The target is a phytocyanin domain-containing protein from Sesamum.

Target sequence: MMKAVFGAMFAVMLLHCAAAQTVHMVGDGVGWEIPPNSSFSYSNWASGKTFMVGDILVFNFMTNQHDVLRVPQASYDACTQDNAIGSVITTGPANITLDSAGTHYYICTFGRHCEFGQKLAVTVVSSTPGGANPRCPPLQPAPLSPPPLHPPRPNRMPVHPPLLRLPTMKAPPQV

Starting binder sequence: QPQFDPRRFDEMMRRYEEDERRGRRRTRREEEEDMRMMRMYLDYRSENPDPKMEKYDQFFQDFIQ

Computed backbone of the complex, before any changes:
């Protein structure tokens, strides 16, 4: 009889945590671009976070200014598109579900953007439904509104570091 | 803590533009030095917004293409 009570309590605890997932806004307020200066890096951004299978990465960028491509580590290190995993995503903002454990590598393929630090490595861990779920229900229950796509905020970056964050198009995607 | 030096940057810009006109390929060391100069510019520019830096801003945008 004690075994049945413990089993029921354990099942209830597992049920409470089974549906959690997190939406990660890549780069937070910076979004997906060339790091604006040496005080920001995507590796530092990622180091403060836990990424689980089922979590979503949101790459916030303007179409025609950047893109997202998943690559193996060697291509990530070299900033090449060799052996790409899947197709390049050219429409911003982009949502990517972390569908497997391990380290996932992403680059921007525009010009020298990857070489200037526009690349991301995230280490993804599995959820174990039968064990302790390291994450309880997230702060974001199912997407409560349209995915928080890139804020179309030409003025989100107060400086224009390189004021011309434009990829090559002088005619105005938007500032 | 190297500091941005406009004279060195101007010299790099002139050499880069000449290389482009002549179709010269730069070596890896030259590219790494140019990248280093561009990173120094980004840090300087982020701390020193100045309209007189427009030519450098334009050059940077062309460089990262």
């Amino acid at each position: 009889m004690m075994k049945a009570v413990f089993g029921a309590m354990f099942a209830v605890m597992l049920l409470h945590c089974a549906a959690a997932q997190t939406v990660h806004m890549v780069g937070d307020g910076v979004g997906w671009e060339i790091p604006p200066n040496s005080s920001f890096s995507y590796s530092n951004w990622a180091s403060g976070k836990t990424f689980m299978v089922g979590d979503i990465l949101v790459f916030n960028f303007m179409t025609n200014q950047h893109d997202v491509l998943r690559v193996p580590q060697a291509s990530y290190d070299a900033c090449t598109q060799d052996n790409a995993i899947g197709s390049v995503i050219t429409t911003g903002p982009a949502n990517i579900t972390l569908d497997s454990a391990g380290t996932h590598y992403y680059i921007c393929t525009f010009g020298r953007h990857c070489e200037f630090g526009q690349k991301l490595a995230v280490t993804v861990v599995s959820s174990t439904p039968g064990g302790a779920n390291p994450r309880c229900p997230p702060l974001q229950p199912a997407p409560l509104s349209p995915p928080p796509l890139h804020p179309p905020r030409p003025n989100r970056m107060p400086v224009h570091p390189p004021l011309l964050r434009l990829p090559t198009m002088k005619a105005p995607p938007q500032v | 803590q190297p500091q941005f030096d406009p004279r060195r940057f101007d010299e790099m810009m002139r050499r880069y533009e000449e290389d482009e006109r002549r179709g010269r390929r730069r070596t890896r060391r030259e590219e790494e030095e140019d990248m280093r100069m561009m990173r120094m510019y980004l840090d300087y520019r982020s701390e020193n917004p100045d309209p007189k830096m427009e030519k450098y801003d334009q050059f940077f945008q062309d460089f990262i293409q």

The structures and effects on binding described here are a prediction model's presumably reasonable guesses, and none has been measured.

## Step 1: positions 63 and 64

What happens when the starting binder, our first reference, takes F to D at position 63 and I to H at position 64?

Prediction: Computed affinity is far lower. In the reference, both residues hydrogen-bond through their backbones to target R112. Binder F63 rests against target R112 and F116, and binder I64 against target I34, H113 and F116. The variant cannot be placed reliably, probably because polar side chains suit this largely nonpolar patch poorly.

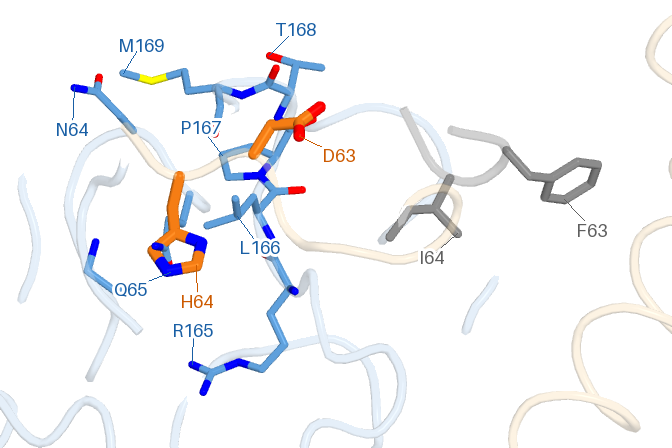
The edits at positions 63 and 64 are laid onto the reference pose, with old side chains gray, new ones orange and target residues, including R165, L166 and T168, blue. In every panel, a dashed line is a polar contact in that particular model; the text goes by what most predictions agree on, which may be fewer bonds.

## Step 2: positions 26 and 35

How about R to Q at position 26 with M to L at position 35?

Prediction: The pair scores far below the reference. Binder R26, in a loop, sits near the like-charged target R112, while binder M35 in helix 2 lies against target E115 and F116. Removing a repulsion might be expected to help, yet no dependable pose emerges. Either edit could be responsible.

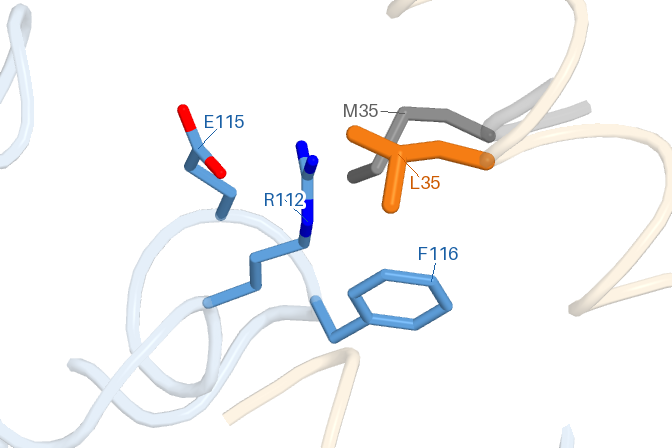
M to L at position 35 is laid onto the reference pose beside target R112, E115 and F116.

## Step 3: positions 35 and 39

What do you expect from M to V at position 35 and R to M at position 39?

Prediction: Modelled affinity is about the same, and the reference stays. Both new helix 2 side chains still touch target F116. Binder V35 no longer reaches target E115, and binder M39 lacks arginine's hydrogen bond to that residue's backbone. The shifted pose also separates binder R26 from target R112, which may offset these losses.

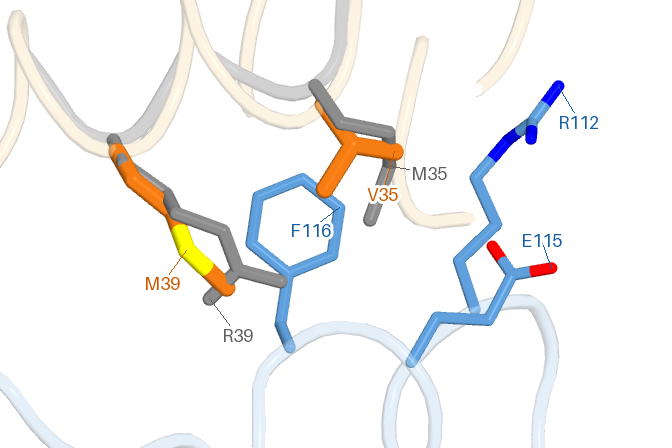
M to V at position 35 and R to M at position 39 appear with target R112, E115 and F116.

## Step 4: position 45

Does R to A at position 45 make a difference?

Prediction: The variant is predicted to bind more weakly. Neither side chain at this helix 2 position has a lasting contact with the target. The pose shifts and binder R26 leaves target R112, but the contacts do not explain the decline.

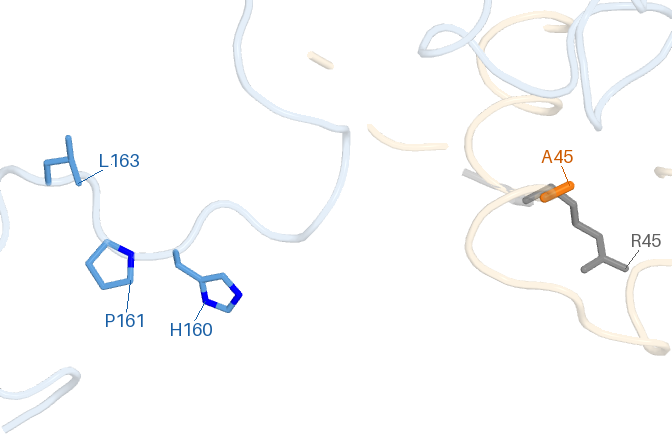
R to A at position 45 is shown with target H160, P161 and L163.

## Step 5: position 58

And Q to R at position 58, in helix 3?

Prediction: It scores about level with the reference, which is retained. The pose shifts, but neither glutamine nor arginine engages the target consistently, so the added charge seems to find no partner.

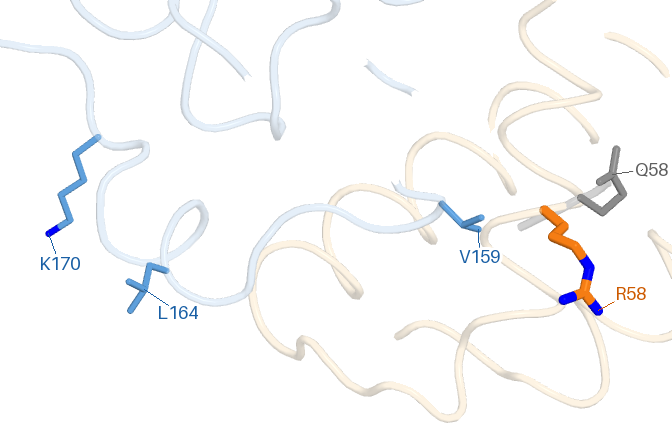
Q to R at position 58 is shown with target V159, L164 and K170.

## Step 6: positions 42 and 63

What follows from L to F at position 42 with F to Y at position 63?

Prediction: Predicted affinity is much lower. Binder L42 only grazes target P35, P36 and F116, whereas F42 presses against target I34 and P36. Binder Y63 keeps phenylalanine's contacts. As the pose moves, binder R26 leaves target R112, and binder D43 loses a hydrogen bond to target S38. Extra bulk may displace the binder, though neither edit is tested alone.

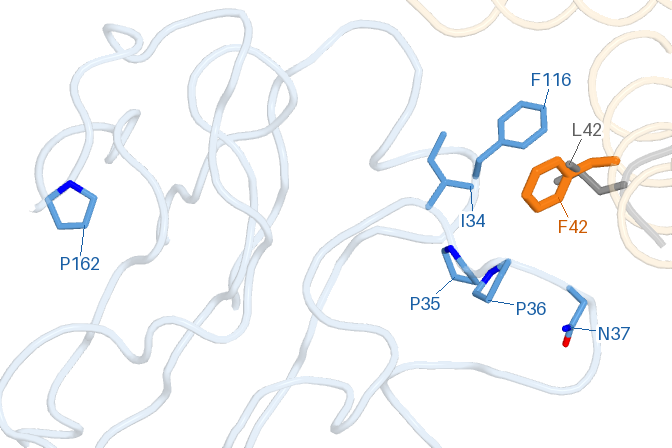
L to F at position 42 appears among target residues including I34, P35, P36 and F116.

## Step 7: position 64

How does I to E at position 64 fare?

Prediction: It scores far below the reference. Isoleucine nestles against target I34, H113 and F116, and with glutamate the binder finds no convincing placement. Burying a negative charge against these side chains is probably costly.

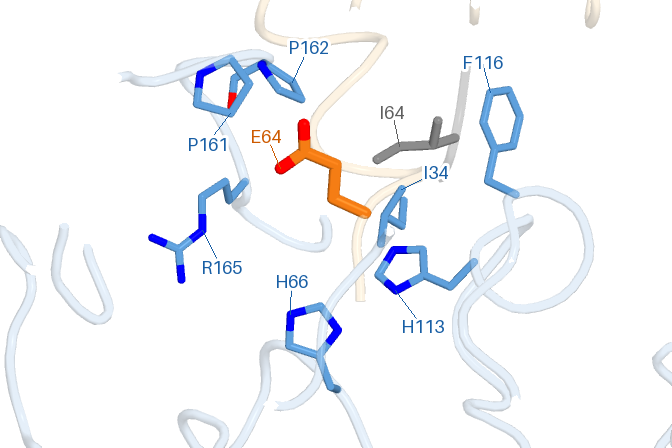
I to E at position 64 is laid onto the reference pose, with target residues including I34, H113 and F116.

## Step 8: position 39

What would R to V at position 39 do?

Prediction: The binder is predicted to bind far more weakly. Arginine lies along target F116 and hydrogen-bonds to the backbone of target E115, while valine leaves the pose uncertain. Since methionine is tolerated in step 3, albeit alongside another edit, length may matter more than the hydrogen bond.

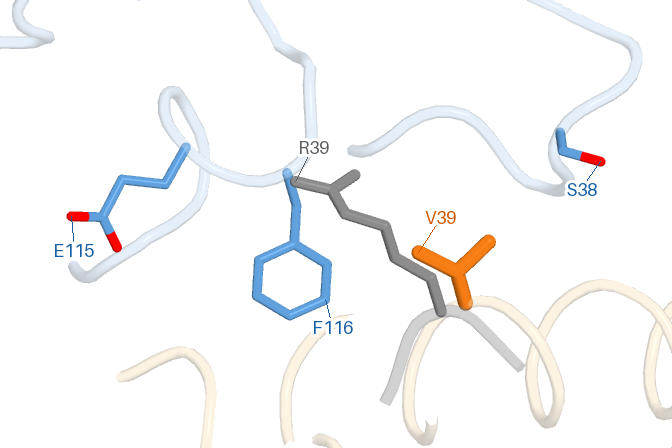
R to V at position 39 is shown with target S38, E115 and F116.

## Step 9: position 42

Where does L to V at position 42 leave us?

Prediction: Computed affinity is lower. Leucine brushes target P35, P36 and F116, while valine, in a shifted pose, brushes target P36 and N37. Even a light contact may help seat helix 2, and the shorter side chain may fill this space less well.

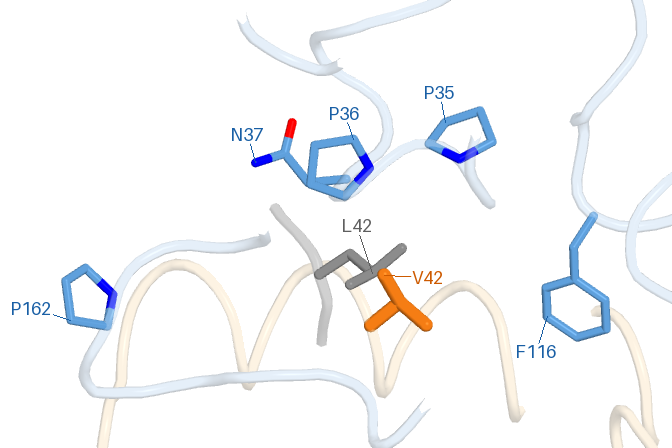
L to V at position 42 appears with target residues including P35, P36, N37 and F116.

## Step 10: position 64

What about I to V at position 64?

Prediction: This variant is predicted to bind more tightly and becomes the reference. Valine keeps isoleucine's contacts with target I34, H113 and F116, and its backbone hydrogen bond with target R112. In the adjusted pose, binder S46 gains a hydrogen bond to target N37, and binder F60 reaches target I34. Trimming one carbon while staying nonpolar may let these other residues settle closer.

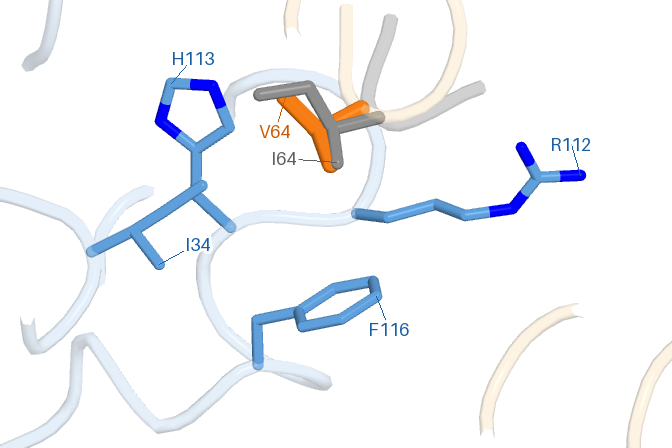
I to V at position 64 is shown with target I34, R112, H113 and F116.

## Step 11: position 43

With binder V64 carried forward, what does D to E at position 43 do?

Prediction: It scores far below the reference. Aspartate in helix 2 hydrogen-bonds to both the backbone and side chain of target S38, and glutamate keeps only the side-chain bond. The pose shifts, and the contacts gained in step 10 disappear. The charge is unchanged, so the extra length is the likely problem.

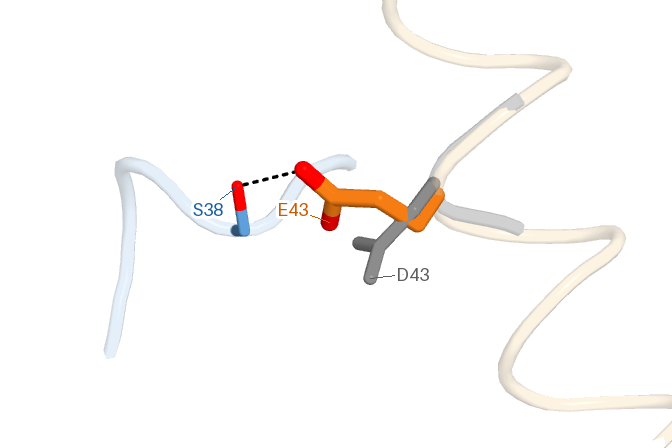
D to E at position 43 appears beside target S38, with the old binder laid onto the new pose.

## Step 12: positions 39 and 65

How does the reference respond to R to V at position 39 with Q to Y at position 65?

Prediction: Modelled affinity is far lower. Binder R39 engages target E115 and F116, whereas the binder's terminal Q65 merely skims target G111. The variant has no trustworthy pose. Step 8 suggests that valine could account for this, and tyrosine's own effect is unknown.

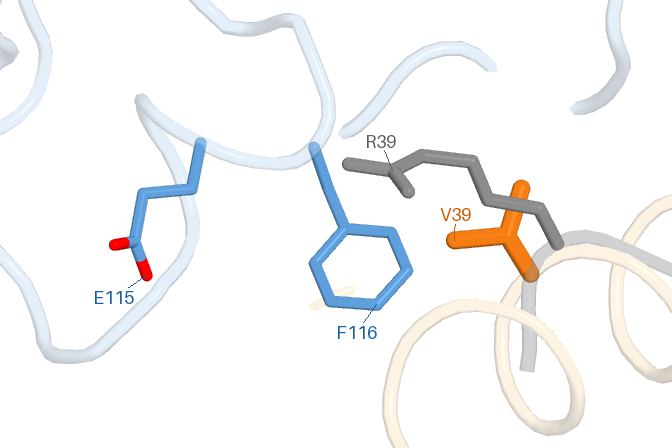
R to V at position 39 is laid onto the reference pose beside target E115 and F116.

## Step 13: positions 31 and 53

What is your guess for E to D at position 31 and M to N at position 53?

Prediction: Predicted affinity is higher, and both edits enter the reference. Binder D31 in helix 2 keeps glutamate's salt bridge with target R112, while position 53 in helix 3 has no persistent target contact before or after. The pose shifts, parting binder R26 from target R112. A shorter acid and less repulsion may help, but neither edit can be credited alone.

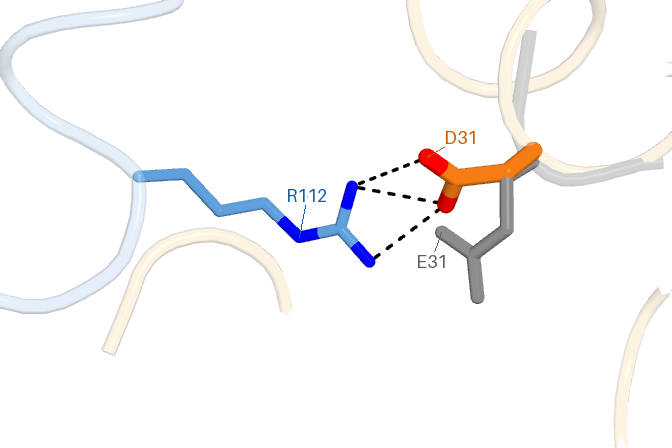
E to D at position 31 is shown with target R112.

## Step 14: position 20

Does E to K at position 20, a charge reversal in helix 1, matter?

Prediction: Computed affinity is essentially unchanged, so the reference stands. The pose shifts, but neither residue holds a contact with the target, which probably explains why either charge is tolerated.

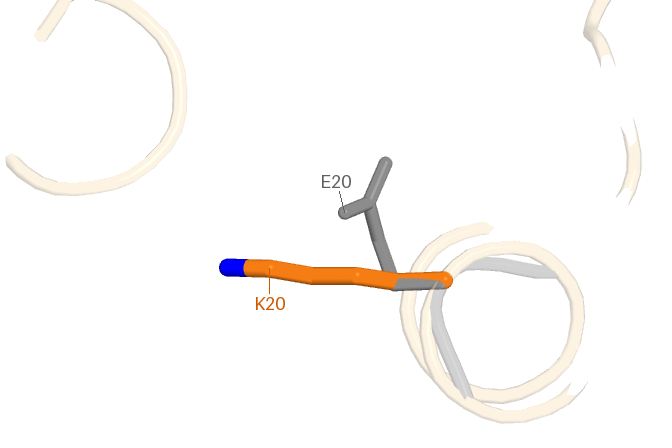
E to K at position 20 is shown with the old binder laid onto the new pose and no target residue near enough to draw.

## Step 15: position 63

What comes of F to M at position 63?

Prediction: The variant scores below the reference. Phenylalanine leans on target R112 and F116, and its backbone hydrogen-bonds to that arginine. In the shifted pose, methionine makes only a glancing contact with target R112. A flexible nonpolar chain seems a poor substitute for the flat ring.

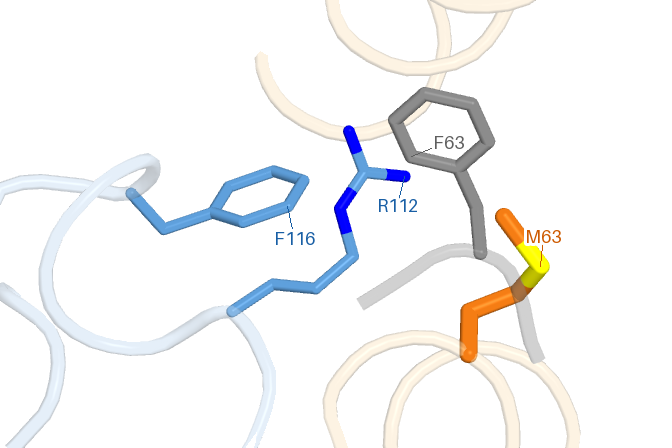
F to M at position 63 appears with target R112 and F116.

## Step 16: positions 31 and 60

How do D to Q at position 31 and F to I at position 60 fare together?

Prediction: The design is predicted to bind much more weakly. Neutral glutamine cannot form the salt bridge and scarcely meets target R112. Binder F60 in helix 3 lies against target I34 and F116, but I60 keeps neither contact, and the binder adopts a different pose. Both losses plausibly contribute.

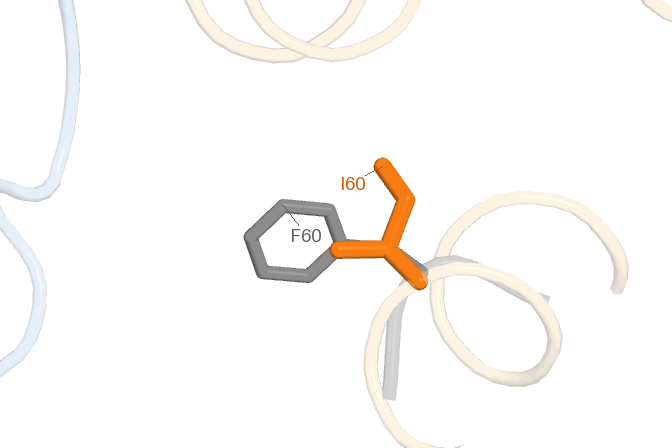
F to I at position 60 is shown with the old binder laid onto the new pose and no target residue within drawing range.

## Step 17: positions 60 and 64

What happens with F to V at position 60 and V to I at position 64?

Prediction: The pair scores far below the reference. Binder V60 loses the ring's contacts with target I34 and F116. Binder I64 keeps valine's contacts except with target H113. As the pose shifts, hydrogen bonds from binder R39 to target E115 and from binder S46 to target N37 vanish. Undoing step 10 probably costs something, and valine, like isoleucine, appears too short at position 60.

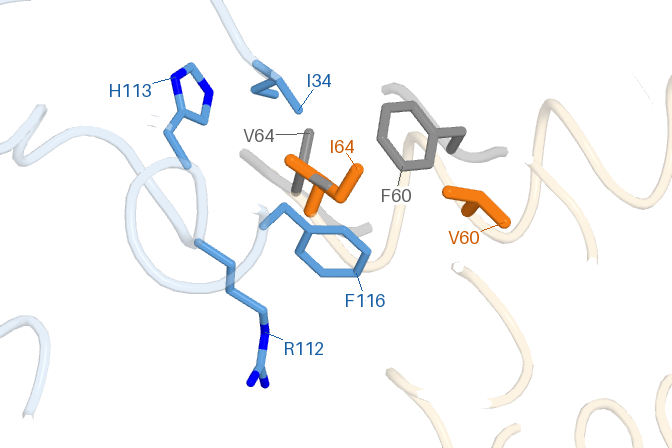
F to V at position 60 and V to I at position 64 appear with target I34, R112, H113 and F116.

## What the predictions favor

The best design is the reference from step 13, predicted to bind far more tightly than the start, with a confidently modelled interface. It carries E to D at position 31, M to N at position 53 and I to V at position 64.

Final sequence: QPQFDPRRFDEMMRRYEEDERRGRRRTRREDEEDMRMMRMYLDYRSENPDPKNEKYDQFFQDFVQ

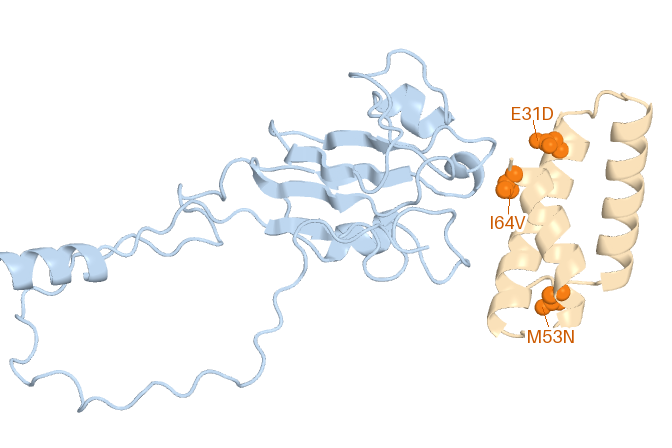
The final complex shows the target in pale blue and the binder in pale orange, with the side chains changed from the start as orange spheres.

So what does this target want? The predictions favor nonpolar cover around target F116 and I34, supplied by binder M35, M38, R39, F60, F63 and V64. Among the residues tried, they prefer phenylalanine at 60 and 63, valine at 64 and a long side chain at 39, although position 60 is only ever edited in pairs.

Around that patch, they favor short polar side chains: binder D31 paired with target R112, binder D43 hydrogen-bonded to target S38, and binder S46 to target P36 and N37. Binder L42 and R45 are best retained despite making little or no contact.

The predictions argue against a negative charge at 64, valine at 39, a longer acid at 43, and giving up the aromatic rings at 60 and 63.